# Side-chain replacements in a minibinder against ribonuclease VapC

A phenylalanine near the end of a short helix lies at the heart of the binding site considered here, on ribonuclease VapC from Pseudomonadota. An acidic cluster lies to one side of it, and a mixture of nonpolar and charged residues to the other. None of the binders below was made or assayed, so all structures and effects on binding are predictions.

Target sequence: MVLVDTSAWVDFFNGHASAEARTLQRLIASDEVIAITGVILTEILSGLKTETQATKVGDLLSVFEYLDGLTQQDYLLAAKIYRTCRGRGTTLSSTVDCLIAQLALSRNCWLLTKDKDFQLIKKFFPLKLWKIEA

Starting 76-residue minibinder: RRHHHRHHGGYYIEDEFVNDFLPVVDELLAEYRAFRRERRRHHHHHDVSFEAFKRHMAAKGLPTPLGLEEFFRRAN

Computed backbone of the complex, before any changes:
């Protein structure tokens, strides 16, 4: 199961030929289970200009596995990810990255992302980052 | 600390690419819904997943259910 972060989706929908967008295209064509979460869904759909676009892209995204049910414990552990990185000299750019990382950790998912902050989290947590094509 | 961080103001998806993509989405969803109806009529609720649909399309020798591969090829 691969949780796909907003940055890879946005490149995909923008037709950008990034390594992450090409990797996502290969995953969609494969038998691999692709996952999305509520925060990522919101970020994608908020990037669209019209209700028609949002409805149709939302319908497409609904075919993938929806990961939901962050608990209070997950939020506490996500905050701990942020504090742990800061205590080791790395200030992450967003607490949303910590929520996504915690979800991937708790569900033992791979994560496909363009965001370098997940590489920093991987230094201190057993986060599985999906290998991208160079 | 370049452009590879989560954006505070949200993400932006350009109209000209998305609008070319929407007809492909409509066709894909129509095929997927037809697949689900056919499978429900006879048997196997477990076989109505999107992964099962992708295997079904591949077995028919059709492109994977994602004219998205062709779309990405054309967009580049």
């Amino acid at each position: 199961m691969v949780l796909v972060d907003t940055s890879a989706w946005v490149d995909f929908f923008n037709g950008h030929a990034s390594a992450e967008a090409r990797t996502l295209q290969r995953l969609i064509a494969s038998d691999e289970v692709i996952a999305i979460t509520g925060v990522i869904l919101t970020e994608i759909l908020s990037g669209l200009k019209t209700e028609t676009q949002a409805t149709k892209v939302g319908d497409l995204l609904s075919v993938f596995e929806y990961l939901d049910g962050l608990t209070q414990q997950d939020y506490l552990l996500a905050a701990k990810i942020y504090r742990t990185c800061r205590g080791r000299g790395t200030t992450l750019s967003s607490t949303v990255d910590c929520l996504i990382a915690q979800l991937a950790l708790s569900r033992n998912c791979w994560l496909l992302t363009k965001d370098k902050d997940f590489q920093l989290i991987k230094k201190f947590f057993p986060l599985k980052l999906w290998k991208i094509e160079a | 600390r370049r452009h590879h961080h989560r954006h505070h103001g949200g993400y932006y998806i350009e109209d000209e690419f998305v609008n070319d993509f929407l007809p492909v989405v409509d066709e894909l969803l129509a095929e997927y819904r037809a697949f689900r109806r056919e499978r429900r009529r006879h048997h196997h609720h477990h076989d109505v997943s999107f992964e099962a649909f992708k295997r079904h399309m591949a077995a028919k020798g059709l492109p994977t259910p994602l004219g998205l591969e062709e779309f990405f090829r054309r967009a580049n």

In the starting model, the binder's N-terminal loop reached the acidic cluster, its first helix lay along the target's Phe13, Gln53, Lys56 and Leu60, and its remaining helices approached the region around the target's Ile28. At each step, a script made one or more replacements in the best design so far, called the reference. The starting design was the first reference.

## Step 1: F50Y

F50Y was disfavored by the calculation. Phe50, in the binder's second helix, had rested against the target's Val63 and Phe64, whereas the variant could not be placed reliably on the target. Tyrosine adds a hydroxyl to the ring, which may have been hard to accommodate against these nonpolar neighbors. Phe50 was kept.

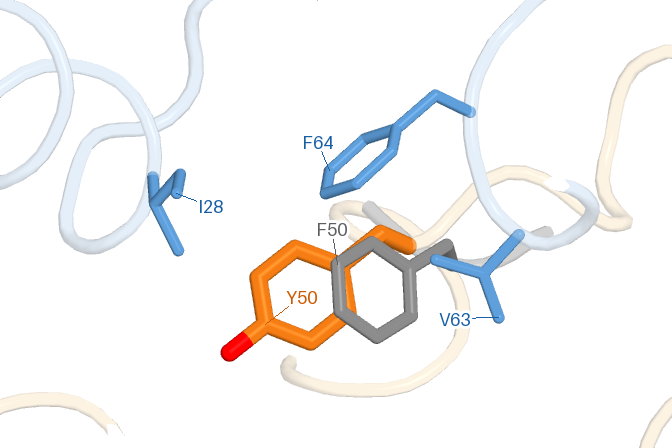
F50Y near the target's Ile28, Val63 and Phe64, with the old side chain in gray, the new one in orange and target residues in blue. In every panel, a dashed line is a polar contact in that particular model; a bond that most other predictions lack is treated as absent in the text.

## Step 2: L29Y

L29Y was predicted to impair binding. In the binder's first helix, Leu29 had packed against the target's Asp59. The variant's pose was uncertain, but a long, rigid ring may have needed more room than the leucine occupied. The reference was unchanged.

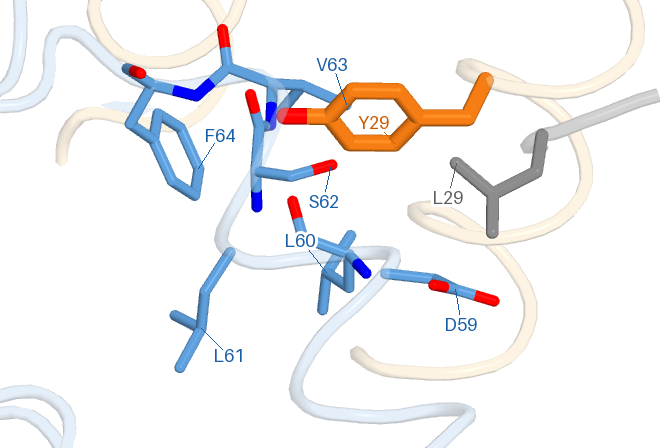
L29Y laid onto the earlier pose, beside the target's Asp59, Leu60 and Val63.

## Step 3: L28I

The L28I variant was expected to be a weaker binder and was discarded. Leu28, also in the binder's first helix, had only grazed the target's Leu60, and no dependable pose emerged with isoleucine. So marginal a contact explains little. Isoleucine branches next to the backbone and may have suited the helix less well.

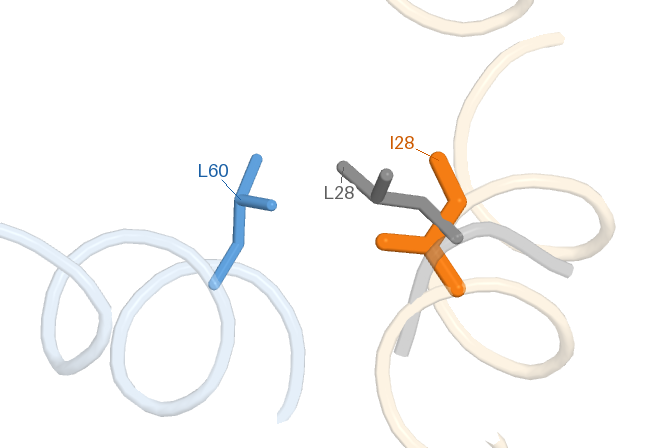
L28I beside the target's Leu60.

## Step 4: D26N

D26N gave a predicted loss. Asp26, on the binder's first helix, had lain against the target's Lys56 and formed a salt bridge with it. Asparagine has nearly the same shape but no charge, so the missing ion pair is a plausible cause, although the variant's placement was too uncertain to confirm it. Asp26 stayed.

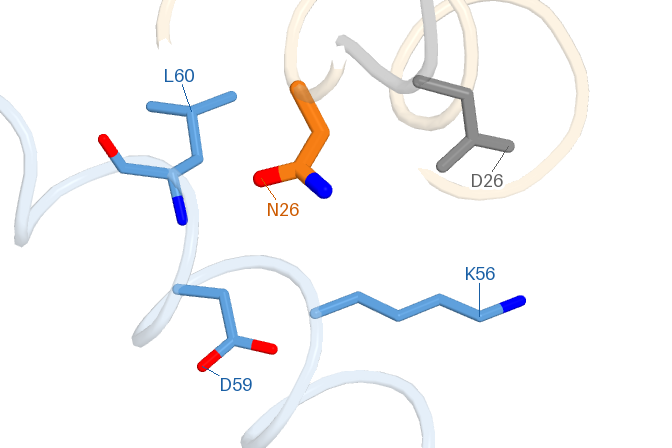
D26N near the target's Lys56, Asp59 and Leu60.

## Step 5: F17M + F50M

Together, F17M + F50M were disfavored by the calculation, and neither was kept. Phe17, early in the binder's first helix, had covered the target's Phe13, Asn14 and Gly15, while Phe50 had met the target's Val63 and Phe64. The variant had no well-defined pose. Flexible methionines may have been poor substitutes for flat rings, but the effects of the two could not be separated.

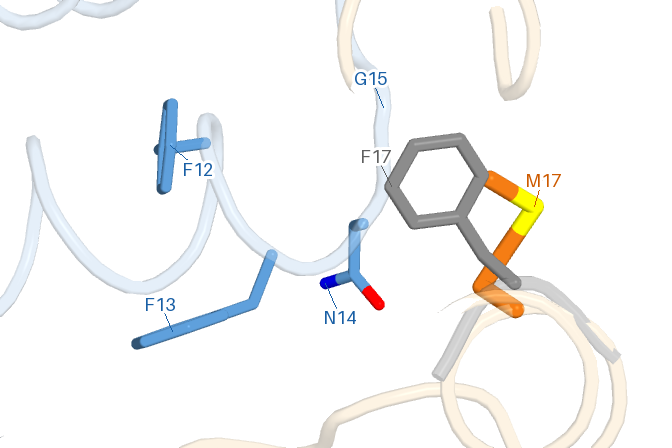
F17M beside the target's Phe12, Phe13, Asn14 and Gly15.

## Step 6: R6Q

R6Q was predicted to impair binding. From the binder's N-terminal loop, Arg6 had formed salt bridges with the target's Asp5, Glu43 and Asp97, packed against Ser94 and Val96, and made a backbone hydrogen bond with Asp115. With neutral glutamine, the binder found no reliable placement. In this background, the acidic cluster may have been left without a positive partner. Arg6 was retained.

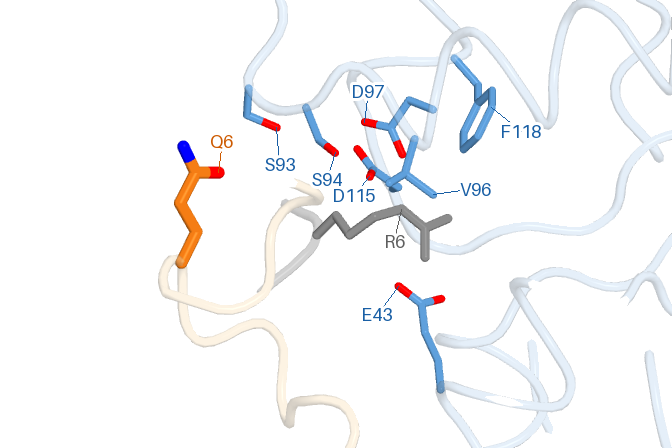
R6Q laid onto the earlier pose, near the target's Glu43, Asp97 and Asp115.

## Step 7: F21L

F21L brought a large predicted gain. Phe21, in the binder's first helix, had touched the target's Phe12, Phe13 and Leu60. Leucine kept only the contact with Phe13, and the binder's Val18 also lost touch with the target's Gln53. This thinner set of contacts does not explain the gain, though a smaller nonpolar side chain may have let the helix settle more comfortably. The variant became the reference.

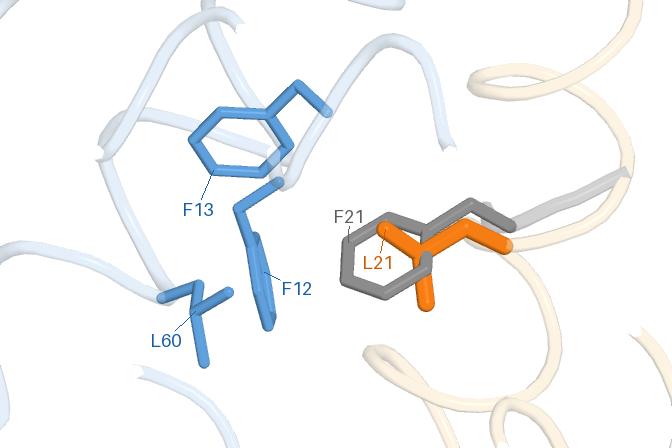
F21L among the target's Phe12, Phe13 and Leu60.

## Step 8: L28M + T64R

The pair L28M + T64R was favored by the calculation. The binder's Met28 merely brushed the target's Leu60, as leucine had. In the loop after the binder's second helix, Thr64 had hydrogen-bonded to the backbone of the target's Ala29, whereas the longer, positive Arg64 formed a salt bridge with the target's Asp31. That bridge was the more visible change, but neither replacement was tried alone. Both entered the reference.

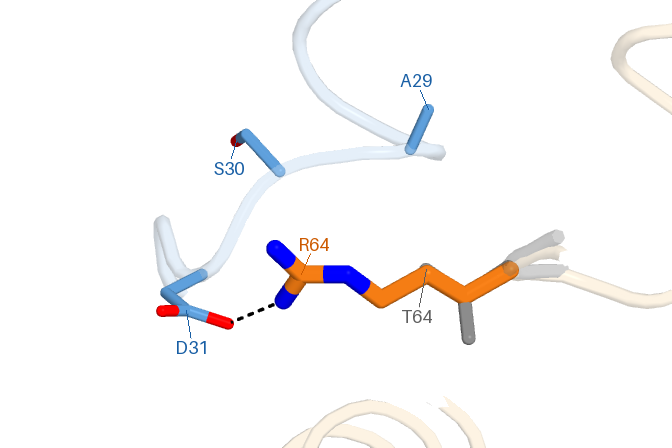
T64R near the target's Ala29, Ser30 and Asp31.

## Step 9: P65R

With P65R, the design was expected to be a weaker binder. The binder's loop residue Pro65 had rested on the target's Ile28 and Ala29. Arginine made no lasting contact with the target, and the neighboring bridge from the binder's Arg64 to the target's Asp31 disappeared. A charged side chain was probably a poor match for this nonpolar patch, and it was not adopted.

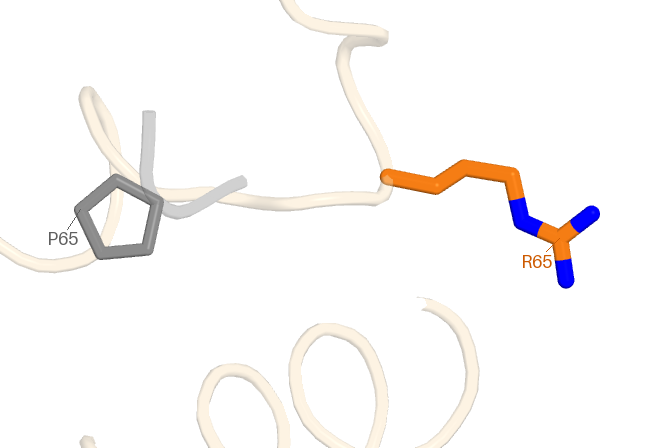
P65R with the old binder laid onto the new pose and no target residue near enough to be drawn.

## Step 10: K54E

K54E was predicted to impair binding severely. Lys54, in the binder's second helix, had hydrogen-bonded to the backbone of the target's Ile28 and Ser30. The variant's pose was unreliable. Glutamate cannot donate hydrogen bonds to backbone carbonyls, and the target's nearby Asp31 and Glu32 may also have repelled it. Lys54 remained.

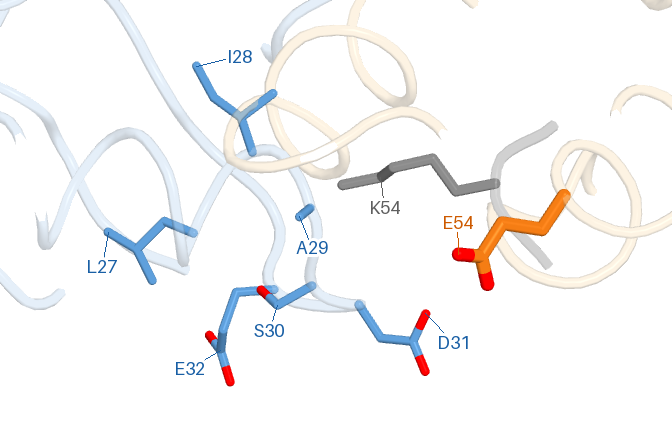
K54E laid onto the earlier pose, near the target's Ile28, Ser30, Asp31 and Glu32.

## Step 11: I13W

A large predicted loss followed I13W. Ile13, in the loop before the binder's first helix, had packed against the target's Phe13, Gly47 and Leu48, with a backbone-to-backbone hydrogen bond to Gly47. Tryptophan kept this packing, added the target's Val10 and Ile44, and hydrogen-bonded to the backbone of Ile44 and Gly47. The binder's Glu14, Phe17 and Val18 also gained contacts.

These additions do not account for the loss. The bulky ring may have strained the loop, since the original pairing of backbones was no longer seen. Ile13 was kept, a reminder that more contact need not mean a better fit.

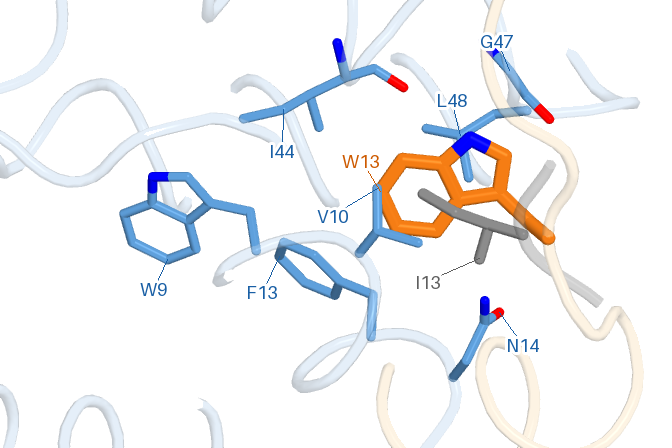
I13W among the target's Val10, Phe13, Ile44, Gly47 and Leu48.

## Step 12: P65L

P65L was predicted to improve binding. Like proline, the binder's Leu65 packed on the target's Ile28 and Ala29. In addition, the binder's Glu69 now met the target's Ala29, and its terminal Asn76 reached the target's Arg22. Leucine may have preserved the nonpolar contact that arginine lost while freeing the backbone from proline's constraint, allowing the last helix to approach. This variant became the reference.

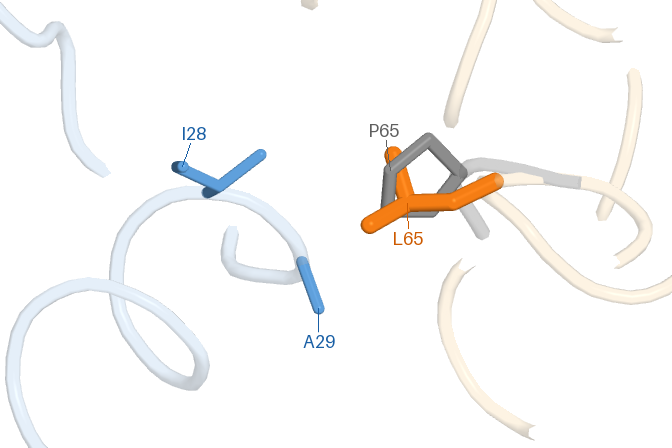
P65L beside the target's Ile28 and Ala29.

## Step 13: L22K

The calculation strongly disfavored L22K. Leu22, in the binder's first helix, had packed against the target's Gln53 and Lys56. No trustworthy pose was obtained with lysine, which would have placed a positive charge beside that of Lys56. Although these target neighbors are polar, their hydrocarbon portions apparently suited leucine, which was retained.

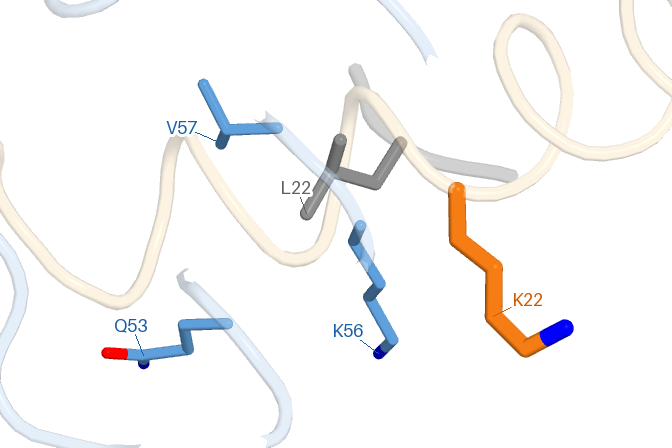
L22K near the target's Gln53, Lys56 and Val57.

## Step 14: F17L + K54E

The F17L + K54E variant was expected to be a much weaker binder and was set aside. In the reference, the binder's Phe17 lay on the target's Asn14 and Gly15, and its Lys54 bonded to the backbone of the target's Ile28 and Ser30. The variant could not be positioned with confidence. Because K54E alone had already caused a large predicted loss, this step revealed little about Leu17.

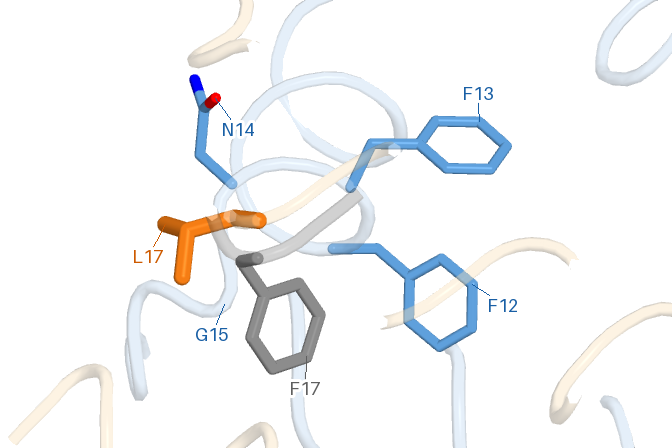
F17L beside the target's Phe13, Asn14 and Gly15.

## Step 15: R6Q

On the current reference, R6Q left predicted binding about the same. The binder's Gln6 made only a hydrogen bond to the target's Glu43, in place of the arginine's network. However, the binder's Arg2 now formed salt bridges with the target's Asp5 and Glu43, and its Arg1 with the target's Asp117, while its His4 and His5 lost their former interactions.

Neighboring arginines thus seemed to compensate. Unlike in step 6, the rest of the interface may have been secure enough to let the loop rearrange. With no gain predicted, the reference kept Arg6.

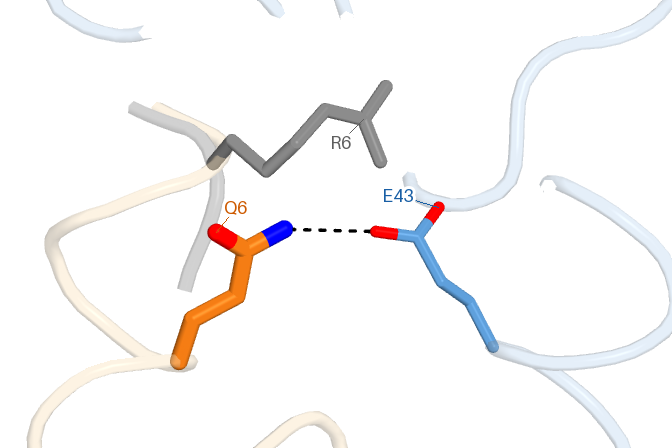
R6Q near the target's Glu43, with the old binder laid onto the new pose.

## Step 16: F50L

F50L produced a large predicted loss. The binder's Leu50 still touched the target's Val63 but no longer reached Phe64. Its Arg64 lost the bridge to the target's Asp31, and its Leu65 left the target's Ile28 and Ala29. New contacts from the binder's Val18 and Met28, to the target's Gln53 and Leu60 respectively, did not make up for this. As tyrosine had also been disfavored, the position seemed to suit a ring that was wholly nonpolar. Phe50 stayed.

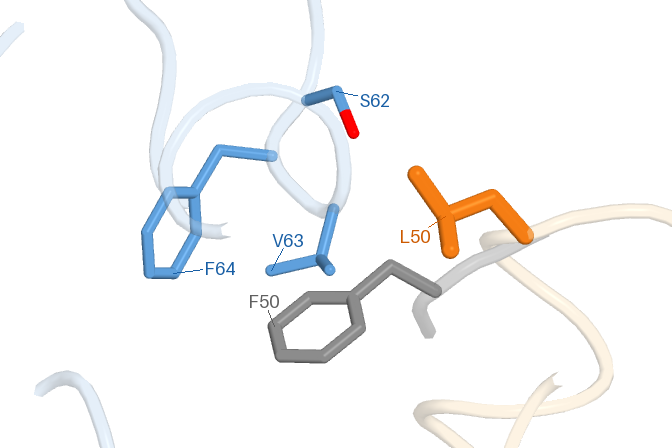
F50L near the target's Ser62, Val63 and Phe64, with the old binder laid onto the new pose.

## The resulting design

The best design was the reference from step 12, carrying F21L + L28M + T64R + P65L. It was expected to be a much stronger binder than the starting design, and its interface was modelled with confidence.

Final sequence: RRHHHRHHGGYYIEDEFVNDLLPVVDEMLAEYRAFRRERRRHHHHHDVSFEAFKRHMAAKGLPRLLGLEEFFRRAN

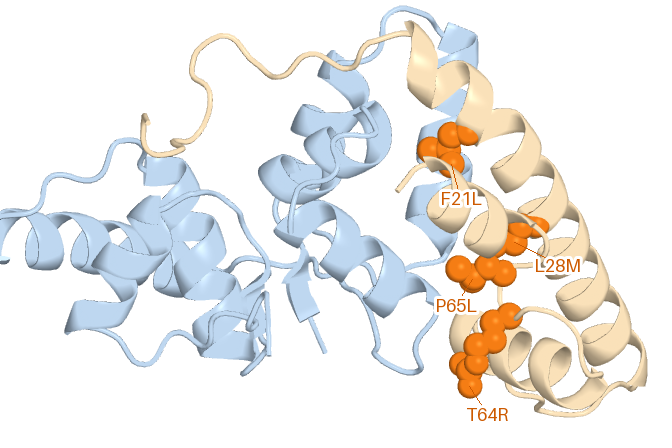
The final complex, with the target in pale blue, the binder in pale orange and the side chains that differ from the start as orange spheres.

## What the target wants from a binder

The predictions favored nonpolar side chains of well-matched size. Around the target's Phe13, these were isoleucine at binder position 13 and leucine at 21, each preferred to a larger aromatic residue. The target's Val63 and Phe64 were best met by phenylalanine at binder position 50. Leucine suited binder position 22 against the target's Gln53 and Lys56, position 29 against Asp59 and Leu60, and position 65 against Ile28 and Ala29.

Among polar contacts, the predictions favored the binder's Asp26 opposite the target's Lys56, and its Lys54 against the backbone of the target's Ile28 and Ser30. The binder's Arg64 paired with the target's Asp31, though its benefit was seen only alongside Met28. The target's Asp5, Glu43 and Asp97 cluster appeared to want a nearby arginine, which did not always have to be the binder's Arg6.

The changes to avoid in the binder, by these predictions, were added bulk at 13 or 29, isoleucine at 28, positive charge at 22 or 65, loss of the charge at 26, charge reversal at 54, and any of the tried departures from phenylalanine at 50.